# Shaping a minibinder against an archaeal lipoate--protein ligase

A protein surface that mixes hydrophobic side chains, charges of both signs and exposed backbone poses a demanding chemical problem. A binder must cover the nonpolar atoms while compensating the polar groups for the water they lose. The target here, a lipoate--protein ligase from Archaea (possibly a single domain of it), presented such a surface to a 63-residue minibinder.

Target sequence: MRSQSVYKVPQGKLLKISVEYNKRNNVIKNIWITGDFFAYPEETIELIEKKLRNTVIDQEQLLEKIRSVITEYHIQFIGVDAEGLTKGILMCKL

Starting binder sequence: NPFKLKKYYAELFLQDPNDPDVFEWLMESIVEARSNKEAIGFEKEFAKLLGLPDADVTVRRIQ

Backbone model:
């Protein structure tokens, strides 16, 4: 199953998220995250995309996974946060 | 160094004036830039030249 969302984070930047997932178990096969936000270090978004593979599309599981990656890799965002990314992904199932 | 520039896939959107949660896709392009920040800046400048200063941009590195 492939789906997309376009979401403007409150007081933040625009996100476009595309997800390929298994409809039976809601597990992410592939995810592509684009926007006009900044992320440091460079190529952080590719890392998050890879780490989200095999994650269930569920609010708490997504948020926990994204926050853990941010902490582990010392990621800094400008214009988006873990909650915004999570909501953008959840909107792909609407 | 033959690879001083990177390629970015860029898209422009306009927020629907009647529904703030709806964004209309306008166009896509390839932008060559040295960073994500520079690619965003180039695409926003392009939108201004098109008469769309309020357009939203997304970018994604592809090379």
């Amino acid at each position: 199953m492939r789906s997309q969302s376009v979401y403007k984070v409150p007081q933040g930047k625009l996100l476009k998220i595309s997800v390929e997932y298994n409809k039976r178990n809601n597990v992410i096969k592939n995810i592509w995250i684009t926007g006009d936000f900044f992320a440091y270090p460079e190529e952080t978004i590719e890392l998050i995309e890879k780490k989200l593979r095999n994650t269930v599309i569920d609010q708490e599981q997504l948020l926990e996974k994204i926050r853990s990656v941010i902490t582990e890799y010392h990621i800094q965002f400008i214009g988006v946060d873990a909650e915004g990314l999570t909501k953008g992904i959840l909107m792909c199932k609407l | 160094n033959p690879f001083k520039l990177k390629k970015y896939y860029a898209e422009l959107f306009l927020q629907d004036p009647n529904d703030p949660d709806v964004f209309e896709w306008l166009m896509e392009s390839i932008v060559e830039a040295r960073s994500n920040k520079e690619a965003i800046g180039f695409e926003k400048e392009f939108a201004k030249l098109l008469g769309l200063p309020d357009a939203d941009v997304t970018v994604r590195r592809i090379q």

All structures and binding outcomes described here were computed by a predictive model rather than measured. Each step introduced one or two binder mutations into the working design, the best design up to that point, and was judged against it.

## The binder's strands and helix

Step 1 combined Lys6Met in the first strand with Phe23Glu in the second, and the predicted effect was negative. Neither the starting design nor the variant could be placed reliably on the target, so no contacts explained the result.

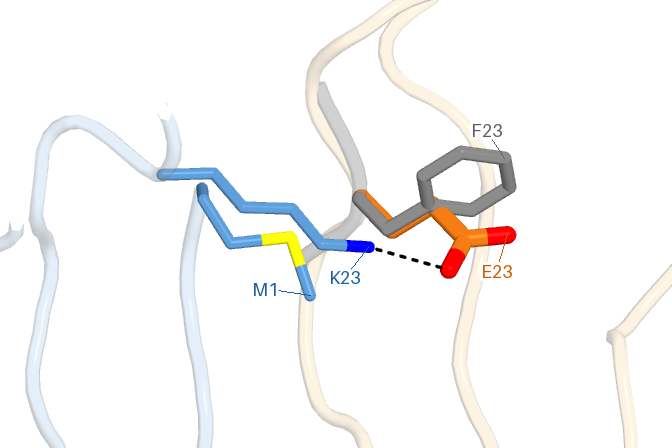
Phe23Glu is shown near target Met1 and Lys23, with the old binder laid onto the new pose, the old side chain in gray, the new one in orange and target residues in blue. In every panel, a dashed line is a polar contact in that particular model; the text follows the consensus of the predictions, so the two can differ.

In step 2, Glu11Asp in the first strand was predicted to be damaging. The mutation kept the negative charge on a shorter side chain, but without a settled binding mode the loss could not be traced to an interaction.

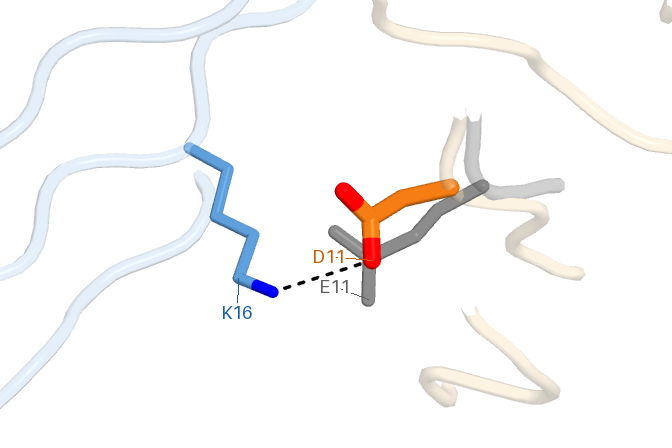
Glu11Asp is shown with target Lys16.

Step 3 paired Lys37Asn in the helix with Val59Gln in the third strand, and the pair was predicted to be tolerated. Replacing a charge and a branched hydrophobic group with neutral amides left the placement uncertain, and neither mutation was kept.

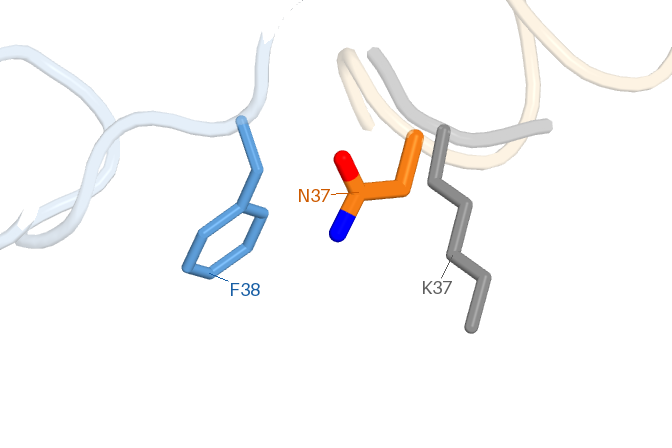
Lys37Asn is shown with target Phe38.

For step 4, Ile40Trp in the helix and Arg60Tyr in the third strand, the predicted effect was negative. Large aromatic rings can bury considerable surface, but these produced no dependable interface.

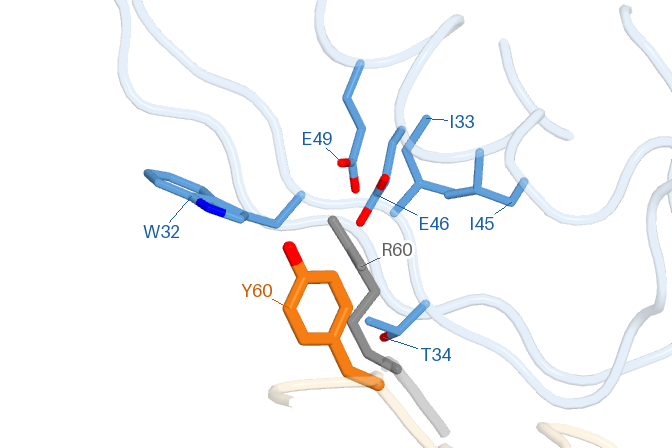
Arg60Tyr is shown with target Trp32, Ile33, Thr34, Ile45, Glu46 and Glu49.

Step 5 introduced Glu11Ser and Phe23Tyr, which together were predicted to be damaging. One removed a charge and the other added a hydroxyl to a ring. The binding mode stayed unresolved, and the starting sequence remained the working design.

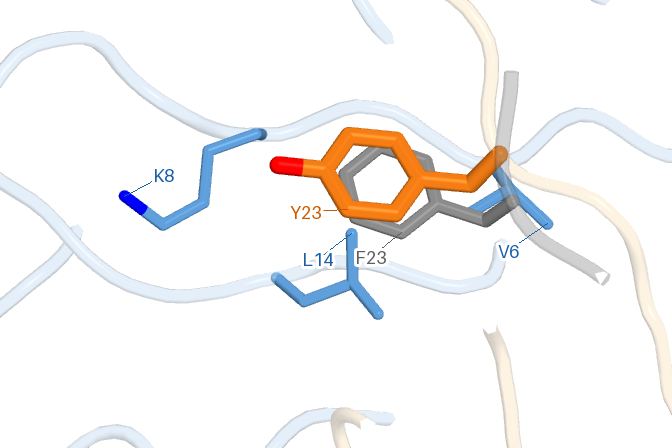
Phe23Tyr is shown with target Val6, Lys8 and Leu14.

## The target's loop and neighbouring strands

Step 6 combined Asn36Arg in the helix with Val57Ile in the third strand, and the predicted effect was positive. The binder now adopted a well-defined position. Its Arg36 hydrogen-bonded to the backbone of target Gly35 and Phe37 and lay against target Ile45, while its Ile57 rested on Asp36 in the target's loop. Arginine carries several hydrogen-bond donors at the end of a long chain, which suits exposed backbone carbonyls and may have anchored the helix. This step could not separate the two mutations, and both entered the working design.

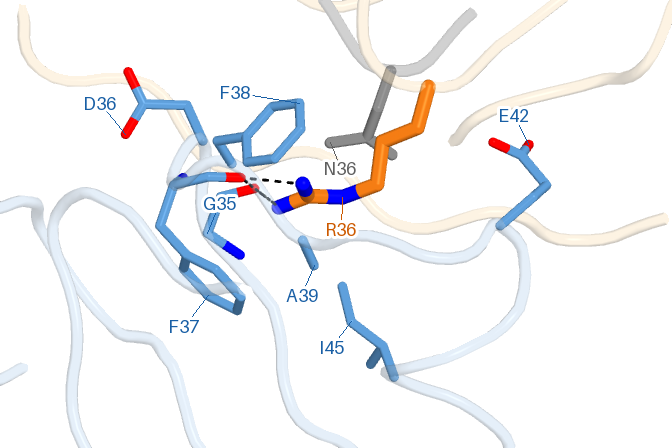
Asn36Arg is shown with target Gly35 through Ala39, Glu42 and Ile45.

Phe23Met, in step 7, was predicted to be damaging. Binder Phe23 had covered Val6, Lys8 and Leu14 on the target's strands, whereas the methionine variant had no reliable placement. Hydrophobicity alone therefore seemed insufficient, and a flat, rigid ring probably fitted this patch better than a flexible chain.

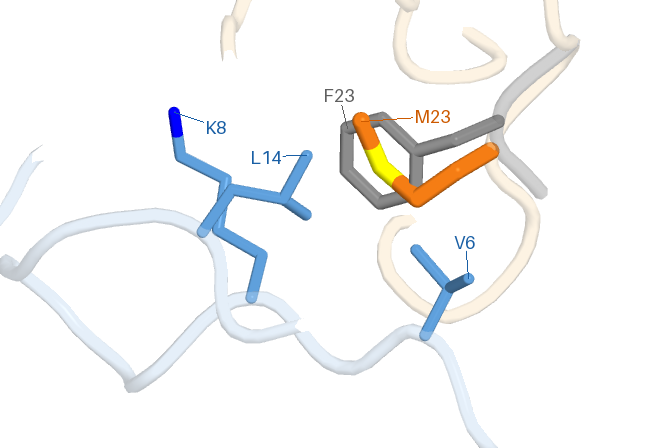
Phe23Met is shown with target Val6, Lys8 and Leu14.

In step 8, the predicted effect of Ile40Leu was negative. Binder Ile40 had leaned against target Asp36, and with leucine the binding mode became uncertain. Because the two residues are isomers, the result suggested that the position of the branch mattered to the fit.

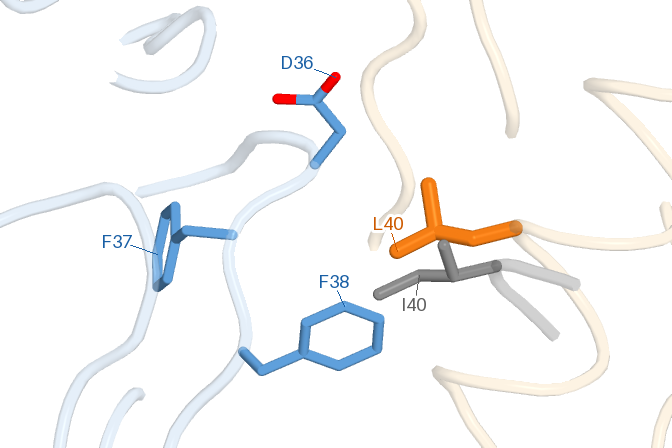
Ile40Leu is shown with target Asp36, Phe37 and Phe38.

Step 9 joined Glu11Phe with Arg36His and was predicted to be severely damaging. Binder Glu11 had formed a salt bridge with target Lys16, which phenylalanine cannot do, and histidine was probably too short to reproduce the arginine's bonds to the target backbone. The variant lost its defined position, although the share due to each mutation was unknown.

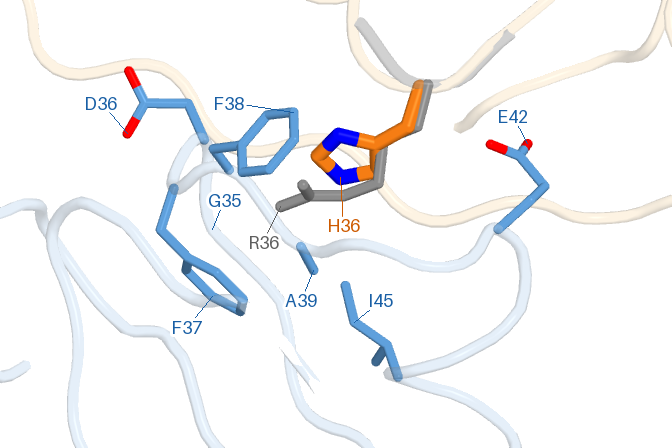
Arg36His is shown with target Gly35 through Ala39, Glu42 and Ile45, with the variant laid onto the earlier design's pose.

Step 10 made Arg36Gln alone, with a negative predicted effect. The arrangement in which arginine met target Gly35, Phe37 and Ile45 gave way to an uncertain one. Glutamine can donate hydrogen bonds but is shorter and uncharged, so this single mutation pointed to a need for the arginine's reach, its guanidinium group, or both.

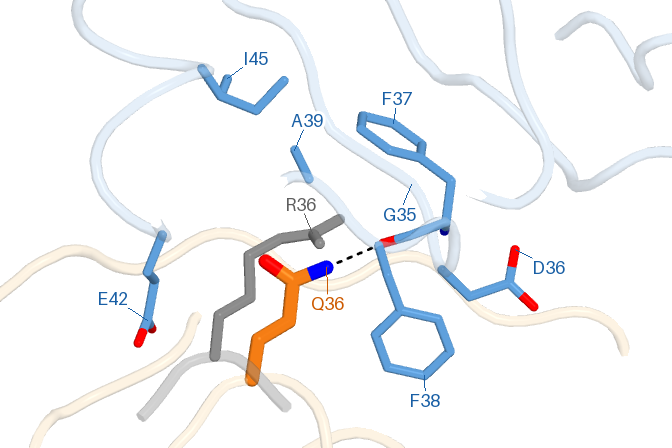
Arg36Gln is shown with target Gly35 through Ala39, Glu42 and Ile45.

## The binder's third strand and the target's helix

In step 11, Asp56Trp in the third strand was predicted to be highly advantageous. Binder Asp56 had contacted target Lys8 and Leu14 and formed a salt bridge with the lysine. Tryptophan gave up that bridge but kept both neighbours, and its broad ring probably covered the leucine and the lysine's hydrocarbon stem more effectively. Elsewhere, binder Tyr8 gained a hydrogen bond to target Glu42, binder Phe13 reached target Val6, and binder Arg36 settled against target Glu42. Trp56 was carried forward.

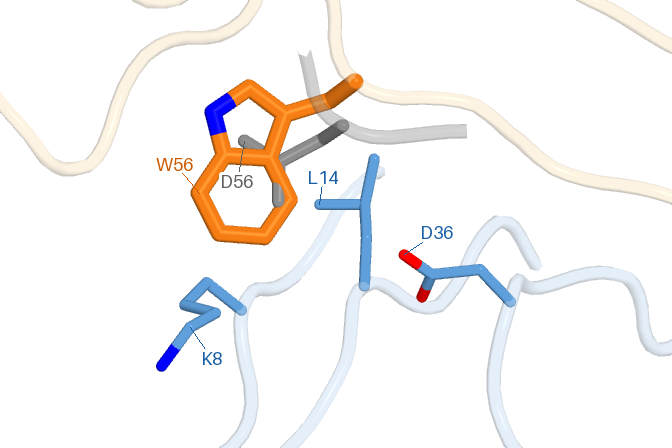
Asp56Trp is shown with target Lys8, Leu14 and Asp36.

Step 12 combined Phe3Asn, in a loop, with Arg36Ser, and the predicted effect was strongly negative. Binder position 3 made no lasting contact in either form. Serine hydrogen-bonded to target Glu42 but lost the arginine's bonds to target Gly35 and Phe37 and its contact with Ile45. Binder Ile57 also left target Asp36, and a new salt bridge from binder Arg60 to target Glu46 did not compensate. Loss of the arginine was the likelier cause, though an effect of Phe3Asn on the fold could not be excluded.

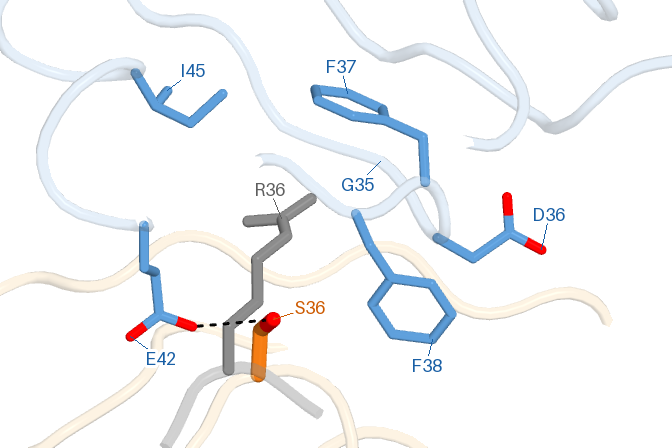
Arg36Ser is shown with target Gly35 through Phe38, Glu42 and Ile45.

Arg60Thr, in step 13, was predicted to be severely damaging. Binder Arg60 had stretched across target Trp32 and Thr34 and formed a salt bridge with target Glu49, whereas threonine reached only Thr34. Binder Tyr8 and Arg36 also lost their interactions with target Glu42, suggesting that the long side chain helped to seat the wider interface.

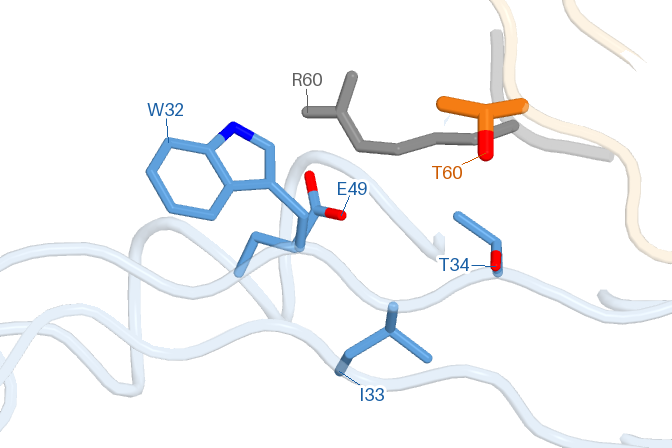
Arg60Thr is shown with target Trp32, Ile33, Thr34 and Glu49.

For Val59Tyr, in step 14, the predicted effect was negative. The main-chain hydrogen bond to target Gly35 survived, and the ring added contact with target Asp36. Binder Arg60 and Arg61 gained interactions with target Glu46 and Glu43, respectively, but binder Arg36 no longer lay against target Phe37, Glu42 or Ile45. The bulkier residue may have shifted the binder, exchanging valuable packing for less useful contacts.

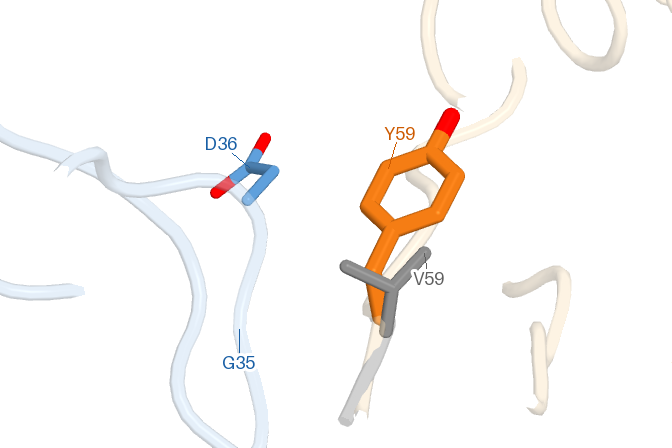
Val59Tyr is shown with target Gly35 and Asp36.

Step 15 introduced Thr58Val, also in the third strand, which was predicted to be advantageous. Both residues sat against target Leu14, Thr34 and Gly35, so new partners did not explain the gain. Valine has nearly the shape of threonine, with a methyl in place of the hydroxyl, and it plausibly made burial beside the leucine less costly. Val58 joined the working design.

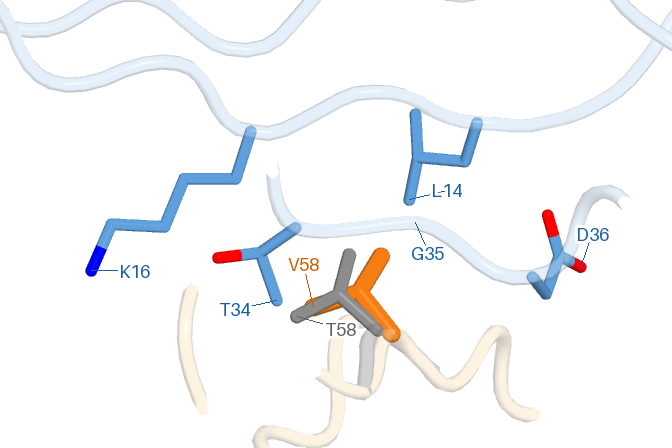
Thr58Val is shown with target Leu14, Lys16, Thr34, Gly35 and Asp36.

## The two flanks of the strand pairing

Step 16 paired Ser35Gln, in the loop before the helix, with Arg36Leu, and the predicted effect was strongly negative. Binder position 35 only grazed target Glu42 before and after. Leucine kept the contact and backbone hydrogen bond with that glutamate, but its side chain could not bond to target Gly35 or Phe37, and it lost target Ile45. These losses probably outweighed gains elsewhere, including a salt bridge from binder Arg60 to target Glu49, although neither mutation was tested alone.

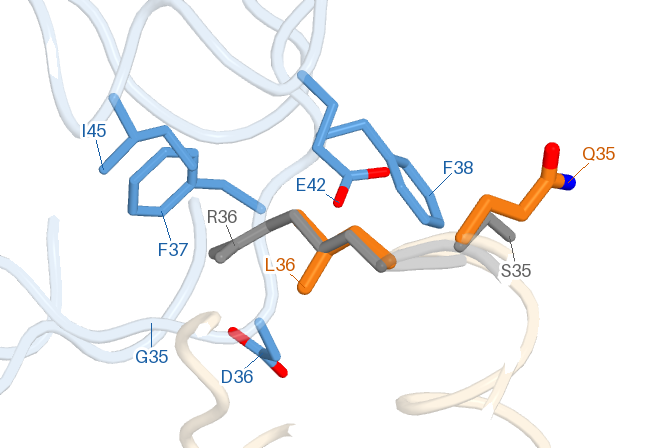
Arg36Leu and Ser35Gln are shown with target Gly35 through Phe38, Glu42 and Ile45.

In step 17, Phe13Ile in the first strand and Arg61Asn in the third were together predicted to be severely damaging. Isoleucine kept target Leu14 but exchanged target Val6 for Lys16. Asparagine rested on target Glu46, where arginine had only brushed the acidic helix. Binder Phe23 lost target Lys8 and binder Arg36 lost its packing against target Glu42, while binder Lys6 gained a salt bridge to that glutamate. Reduced aromatic coverage, the loss of a positive charge, or both could have been responsible.

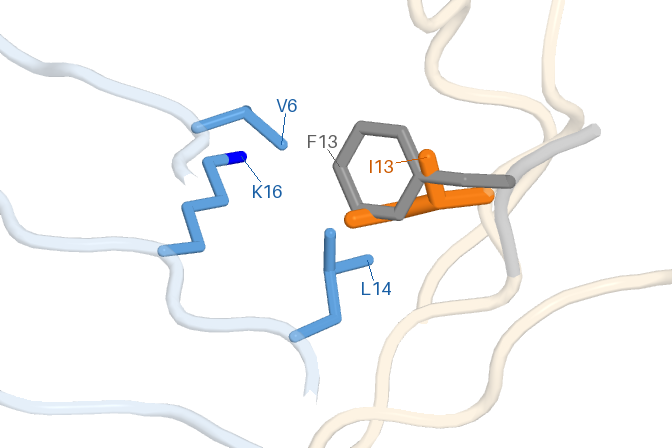
Phe13Ile is shown with target Val6, Leu14 and Lys16.

Step 18, Phe23Tyr with Arg36Met, had a strongly negative predicted effect. Tyrosine preserved the contacts with target Val6, Lys8 and Leu14. Methionine, like leucine, stayed on target Glu42 but lost target Ile45 and the bonds to target Gly35 and Phe37. This suggested that a long chain without donors could not replace arginine, though the tyrosine may also have contributed.

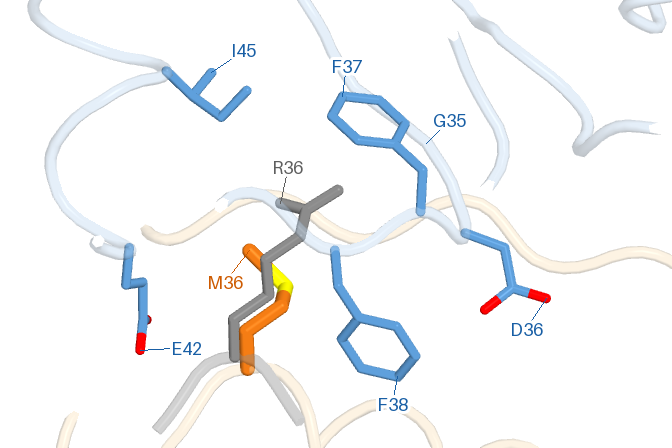
Arg36Met is shown with target Gly35 through Phe38, Glu42 and Ile45.

Step 19 combined Glu24Ile in the second strand with Ile57Val, a return to the starting residue, and was predicted to be advantageous. Binder position 24 had no persistent target contact, and either residue at position 57 only skimmed target Gly35 and Asp36, so the contacts did not explain the gain. Isoleucine favors strand conformations and might have steadied the binder's fold. Both mutations were kept.

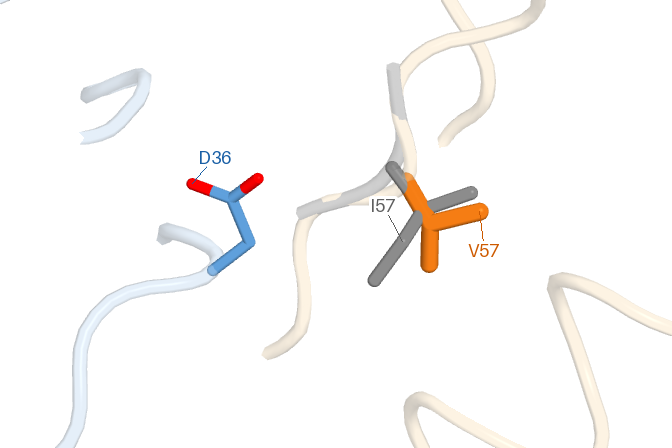
Ile57Val is shown with target Asp36.

## The interface as a whole

The design from step 19 was the best overall, and its predicted binding was far better than that of the start. It carried Glu24Ile, Asn36Arg, Asp56Trp and Thr58Val.

Final binder sequence: NPFKLKKYYAELFLQDPNDPDVFIWLMESIVEARSRKEAIGFEKEFAKLLGLPDAWVVVRRIQ

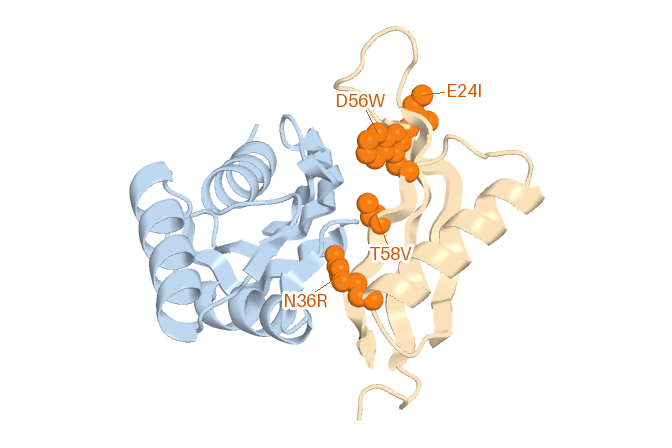
The whole final complex is shown with the target in pale blue, the binder in pale orange and the side chains that differ from the start as orange spheres.

The predictions favored a binder that engaged the target's exposed backbone. Binder Val59 paired its main chain with target Gly35, while binder Arg36 hydrogen-bonded to the backbone of target Gly35 and Phe37. Every variant that replaced this arginine fared worse, although only glutamine was tested alone. Nearby, binder Ile40 fitted against target Asp36 and Phe38, and binder Lys37 also lay on that ring.

Over the target's Val6, Lys8 and Leu14 patch, the predictions favored aromatic rings at binder positions 23 and 56, probably also at 13, and a small nonpolar side chain at 58. On the other flank they favored a long arginine at 60, lying across target Trp32, Ile33 and Thr34. Polar pairs completed the modelled interface, with binder Tyr8, Glu11 and Arg61 meeting target Glu42, Lys16 and Glu43, respectively.

The predictions argued against shortening binder Arg36 or Arg60, enlarging Val59 to tyrosine, or assuming that similar hydrophobic residues were interchangeable at positions 23 and 40. Beside target Leu14 they preferred nonpolar coverage to small polar side chains, even at the cost of a salt bridge.